# Mutating an antibody against a bacterial aldolase

The target is a bacterial fructose-6-phosphate aldolase of the TalC/MipB family.

Target sequence: MHTLASQGIKTNVTLIFSVAQGLMAAKSGATYISPFVGQLDDGGNEGLKLIRDLRTVMDNYGFSTEIIASSLRTIKDVEEVAIASSHIAAIPEALIPSLWEHALTTEGIAQYTRDWGNMNGPT

Starting antibody Fv, numbered sequentially along each chain: VH: EVQLVESGGGLMRPGGSLKLSCAASGFTFSDHGMSWVRQTPEKRLEWVAYISSKGRRIYYADTEKGRFTISRDNAKNTLYLQLSSLKIEDTAMYYCVRLSISGGFIDYWGQGTSVTVSS VL: DIKMTQSPSSMYASLGERVTFTCKASQDVMQLVSWFQQRPGKSPKTLIYRASFLADGVPSRFSGSGSGQDYSLTISSLEYEDMGVYFCLQNLDYPYTFGGGTKLELK

Every structure and binding outcome here comes from computation, not experiment.

Trial 1. Heavy-chain glycine 33 goes to histidine and arginine 57 to lysine. Predicted affinity falls sharply. In the starting design, Gly33 forms a backbone hydrogen bond with target Gly43, and Arg57 makes salt bridges with target Asp41 and Asp77. The variant cannot be placed reliably, but histidine may crowd the close backbone approach, or lysine may bridge the acids less well than arginine's broad tip.

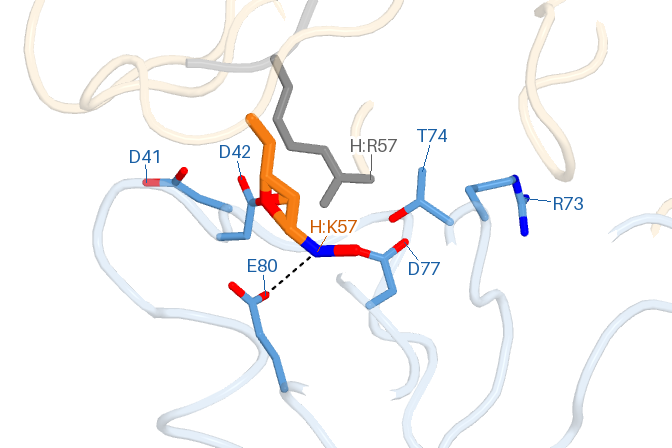
Heavy-chain arginine 57 to lysine near target Asp41 and Asp77, with the old side chain gray, the new one orange and target residues blue. Each close-up shows one of several predicted models, with close polar atoms joined by dashes; the discussion ignores those that don't recur across predictions.

Trial 2. Heavy-chain tyrosine 59 becomes phenylalanine, and light-chain leucine 32 becomes tryptophan. The result is a large fall in predicted affinity. Tyr59 only grazes target Arg73 and Thr74, whereas Leu32 nestles against target Leu15, Phe36 and Gln39. Tryptophan may be too bulky for that largely hydrophobic spot, though no dependable structure emerges to show it.

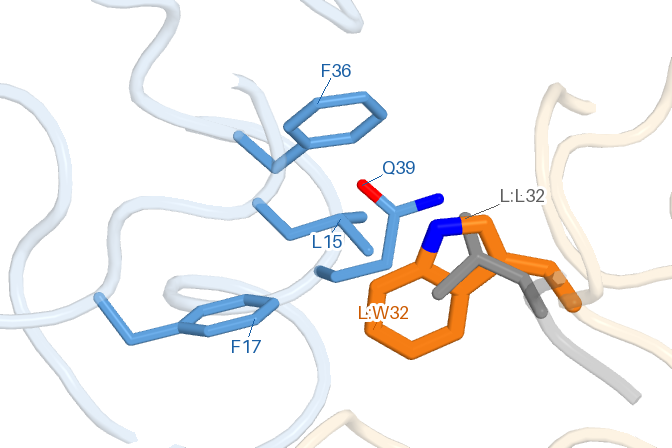
Light-chain leucine 32 to tryptophan, with target Leu15, Phe17, Phe36 and Gln39.

Trial 3. The heavy chain takes glycine 33 to serine, tyrosine 50 to histidine and arginine 56 to tyrosine. Predicted affinity falls. Arg56 has no lasting contact to lose, but Gly33 meets target Gly43, and Tyr50 lies against target Asp42 while hydrogen-bonding to the backbone of Asp41. The variant's position is uncertain, so the cause stays open.

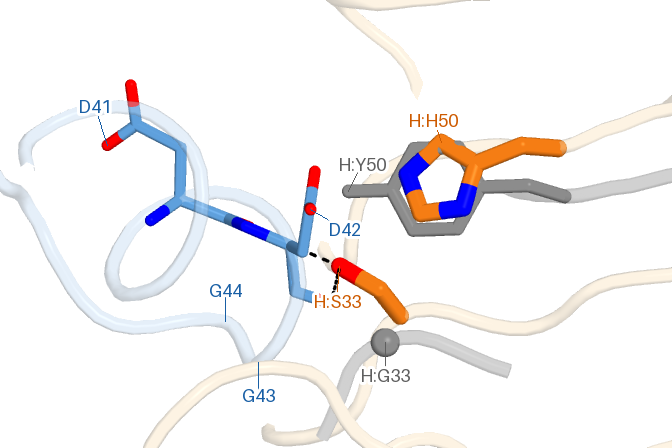
Heavy-chain glycine 33 to serine and tyrosine 50 to histidine, beside target Asp41 through Gly44.

Trial 4. Heavy-chain serine 53 changes to histidine and glycine 104 to arginine. Predicted affinity falls steeply. Ser53 merely brushes target Gly44, while Gly104 in CDR-H3 bonds backbone to backbone with target Gln39. The modelled complex is unreliable, but a long side chain could plausibly prevent so close an approach.

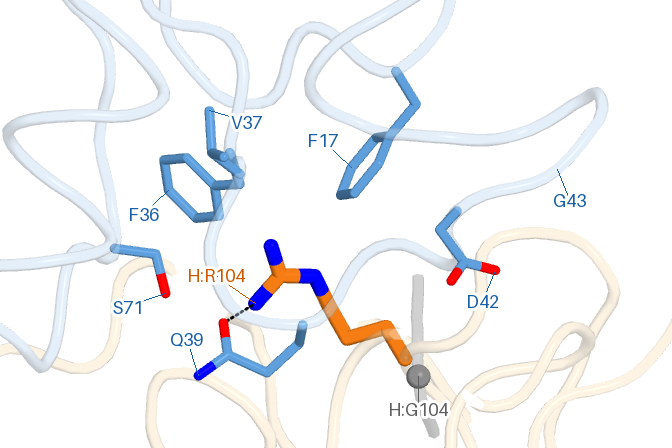
Heavy-chain glycine 104 to arginine, with target Phe17, Phe36 and Gln39.

Trial 5. Heavy-chain lysine 54 becomes aspartate and isoleucine 101 becomes lysine. Predicted affinity rises, and both mutations are kept. Position 54 has no persistent target contact either way. Lys101 gives up isoleucine's backbone hydrogen bond to target Asn45 and only skims target Leu40 and Gly43. These contacts do not explain the gain.

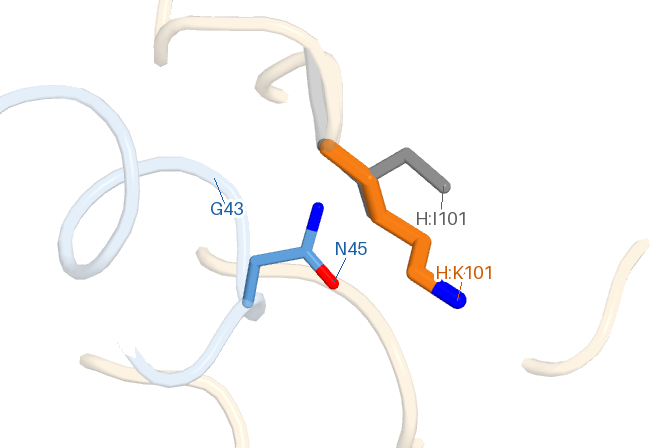
Heavy-chain isoleucine 101 to lysine, near target Gly43 and Asn45.

Trial 6. The heavy-chain mutations are histidine 32 to phenylalanine, tyrosine 59 to threonine and leucine 99 to aspartate. Against the new best design so far, predicted affinity falls a long way. His32 and Tyr59 touch the target only lightly, but Leu99 rests on target Asp42. An aspartate there would put like charges together, a plausible cause, although the variant has no trustworthy structure.

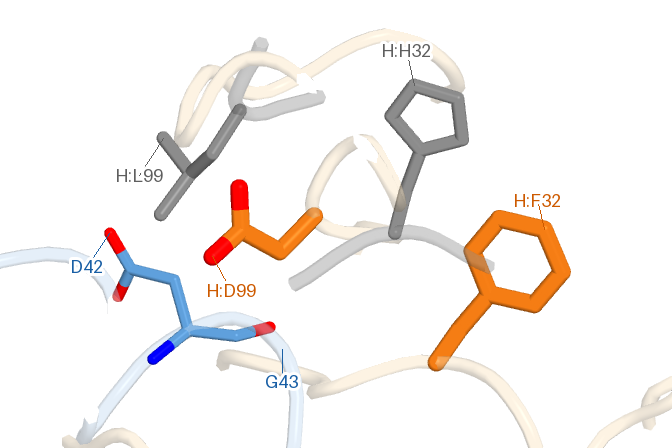
Heavy-chain leucine 99 to aspartate and histidine 32 to phenylalanine, with target Asp42 and Gly43.

Trial 7. Heavy-chain serine 53 goes to lysine, light-chain tyrosine 94 to arginine and light-chain tyrosine 96 to histidine. Predicted affinity falls. Both tyrosines hydrogen-bond to target Asp42, and both contact target Arg73. Arg94 gains a salt bridge to Asp42 but brings positive charge close to Arg73, while His96 hardly reaches either. In the heavy chain, Lys53 bonds to the backbone of target Gly44 and Lys101 settles against target Gly43, but Gly33 loses its hydrogen bond. Repulsion and lost bonds seem to outweigh the additions.

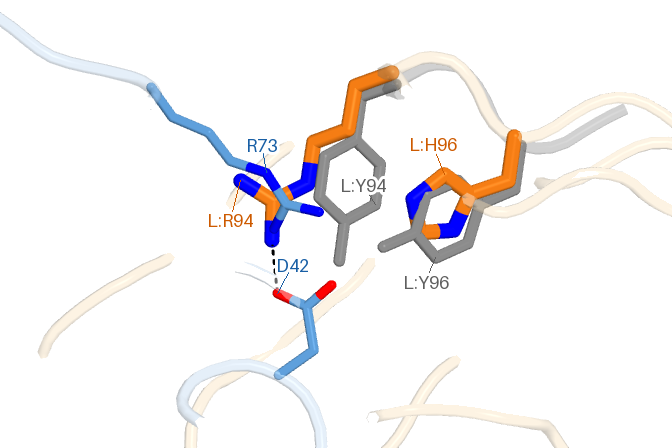
Light-chain tyrosine 94 to arginine and tyrosine 96 to histidine, with target Asp42 and Arg73.

Trial 8. Heavy-chain glycine 33 becomes tyrosine, and light-chain leucine 32 becomes methionine. Again predicted affinity falls sharply. Gly33 sits close to target Gly43, and Leu32 now contacts target Phe17 as well as Leu15, Phe36 and Gln39. Methionine keeps the hydrophobic character, making the bulky tyrosine the likelier culprit, but no reliable binding mode is found.

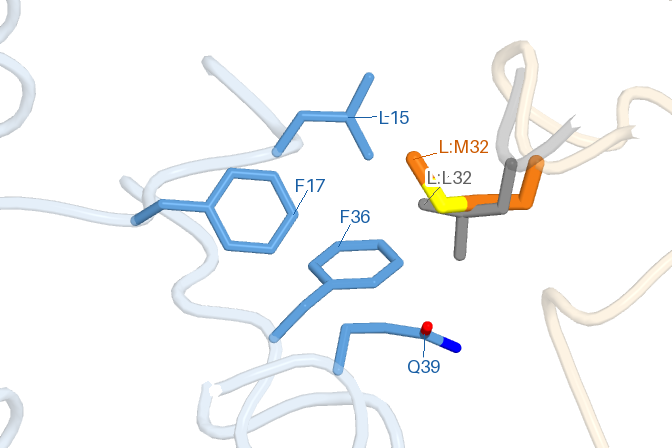
Light-chain leucine 32 to methionine, among target Leu15, Phe17, Phe36 and Gln39.

Trial 9. Heavy-chain arginine 56 changes to aspartate and light-chain leucine 92 to tryptophan. Predicted affinity rises, so both carry forward. Position 56 stays free of steady contacts. Trp92 keeps leucine's backbone hydrogen bond to target Gln39, forms another to target Arg73, and lays its ring against target Phe36 and Ser71. The added packing probably helps, though the charge reversal at 56 may also contribute.

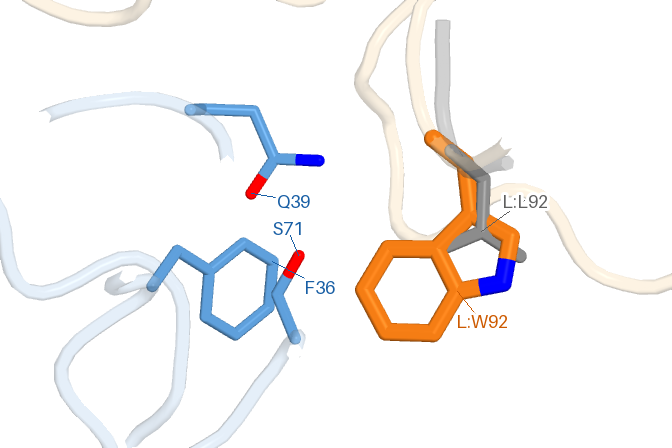
Light-chain leucine 92 to tryptophan, with target Phe36, Gln39 and Ser71.

Trial 10. Heavy-chain glycine 104 becomes glutamate, and light-chain methionine 30 becomes tyrosine. A large fall in predicted affinity follows. Tyr30 retains methionine's contact with target Phe36 and also reaches target Thr123. Glu104 loses the backbone bond to target Gln39 and presses a charged side chain against target Phe17. Together with trial 4, this suggests that position 104 needs to stay small.

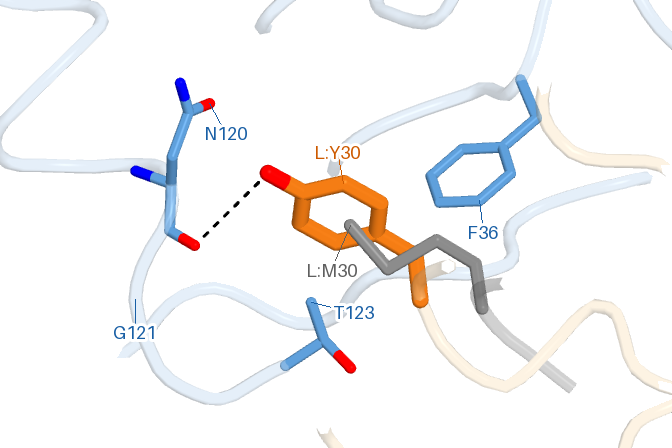
Light-chain methionine 30 to tyrosine, near target Phe36 and Thr123.

Trial 11. Heavy-chain leucine 99 goes to isoleucine, light-chain tryptophan 92 to phenylalanine and light-chain tyrosine 94 to methionine. Predicted affinity falls. Ile99 still meets target Asp42 and adds Gly43. Phe92 keeps the backbone bond to target Gln39 but loses the one to Arg73, along with the packing against Phe36 and Ser71. Met94 lacks tyrosine's hydroxyl for bonding to Asp42 and makes only faint contact. The light-chain losses are the likely cause.

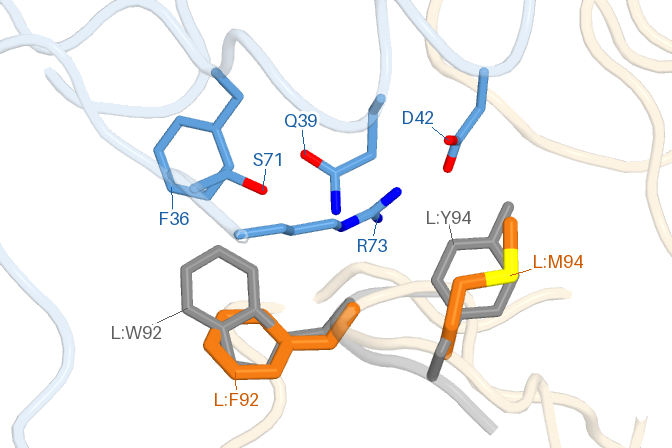
Light-chain tryptophan 92 to phenylalanine and tyrosine 94 to methionine, with target Phe36, Asp42, Ser71 and Arg73.

Trial 12. Heavy-chain glycine 33 changes to tyrosine and leucine 99 to methionine. Predicted affinity falls heavily. The original residues meet target Gly43 and Asp42 respectively, and the variant cannot be positioned with confidence. Every replacement of Gly33 has accompanied a fall, suggesting little room for a side chain, although none was tested alone.

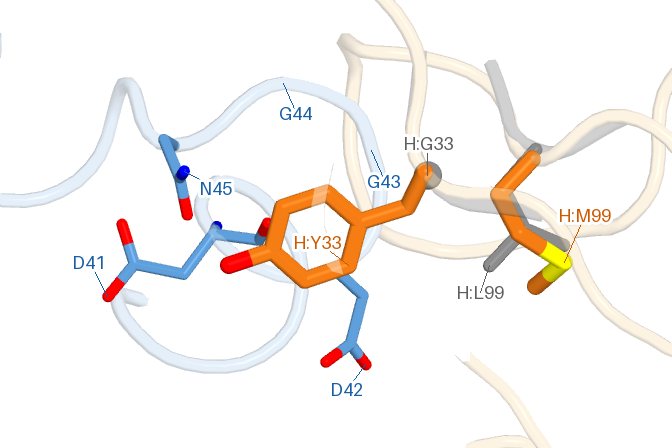
Heavy-chain glycine 33 to tyrosine and leucine 99 to methionine, laid onto the earlier design's pose beside target Asp41 through Asn45.

Trial 13. Heavy-chain leucine 99 becomes isoleucine and glycine 103 becomes serine. Predicted affinity holds about level, and neither mutation is kept. Ile99 again covers target Asp42 and Gly43, while Ser103 turns a glancing contact with target Phe17 into a firmer one. Both changes appear tolerated, which supports blaming the light-chain mutations in trial 11.

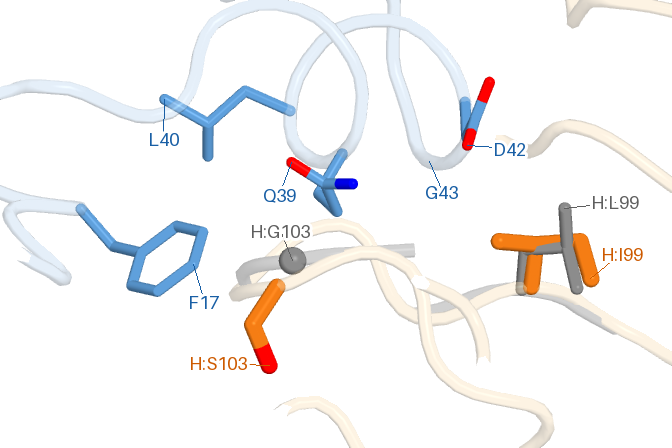
Heavy-chain leucine 99 to isoleucine and glycine 103 to serine, with target Phe17, Asp42 and Gly43.

Trial 14. Heavy-chain tyrosine 50 goes to threonine, light-chain asparagine 91 to aspartate and light-chain tyrosine 96 to arginine. Predicted affinity rises, and all three are kept. Thr50 gives up tyrosine's contacts with target Asp41 and Asp42, while Asp91 preserves the backbone bond to target Gln39. Arg96 trades hydrogen bonds to Asp42 and Arg73 for a salt bridge with Asp42. Elsewhere, heavy-chain Arg57 gains a salt bridge to target Asp41, and heavy-chain Tyr59 leans on target Arg73. Better charge pairing may explain the rise, but no mutation is isolated.

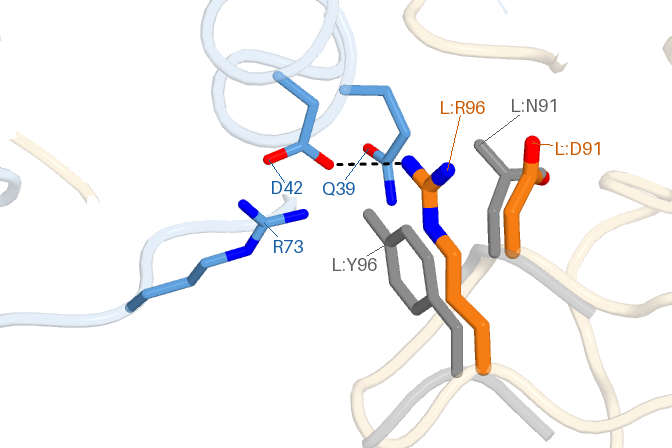
Light-chain tyrosine 96 to arginine and asparagine 91 to aspartate, with target Gln39, Asp42 and Arg73.

The best design overall combines trials 5, 9 and 14: heavy-chain Thr50, Asp54, Asp56 and Lys101, with light-chain Asp91, Trp92 and Arg96. Its predicted affinity is far above that of the start, and its modelled interface is moderately confident. In that model, heavy-chain Ser53 and Asp54 also hydrogen-bond to target Asn45.

Final sequence: VH: EVQLVESGGGLMRPGGSLKLSCAASGFTFSDHGMSWVRQTPEKRLEWVATISSDGDRIYYADTEKGRFTISRDNAKNTLYLQLSSLKIEDTAMYYCVRLSKSGGFIDYWGQGTSVTVSS VL: DIKMTQSPSSMYASLGERVTFTCKASQDVMQLVSWFQQRPGKSPKTLIYRASFLADGVPSRFSGSGSGQDYSLTISSLEYEDMGVYFCLQDWDYPRTFGGGTKLELK

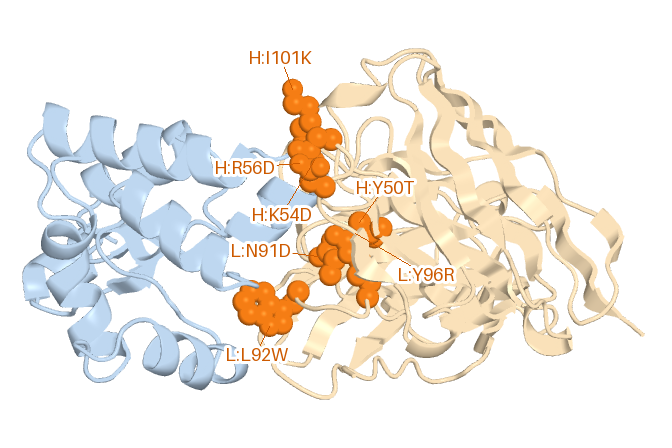
The whole final complex, with the target pale blue, the antibody pale orange and side chains that differ from the start as orange spheres.

The predictions favor a binder that pairs the target's acids with arginines: heavy-chain Arg57 for Asp41 and Asp77, and light-chain Arg96 for Asp42. They favor hydrophobic side chains over target Leu15, Phe17 and Phe36, supplied by light-chain Met30, Leu32 and the large ring of Trp92. Light-chain Tyr94 suits the spot between target Asp42 and Arg73, offering a hydrogen bond without a charge, and leucine or isoleucine suits heavy-chain 99. Glycines at heavy-chain 33 and 104 appear to let the backbone reach target Gly43 and Gln39.

The changes to avoid, all inferred from combined mutations, are side chains at those two glycines, replacement of light-chain Leu32, an acid facing target Asp42, and a positive charge at light-chain 94 beside target Arg73.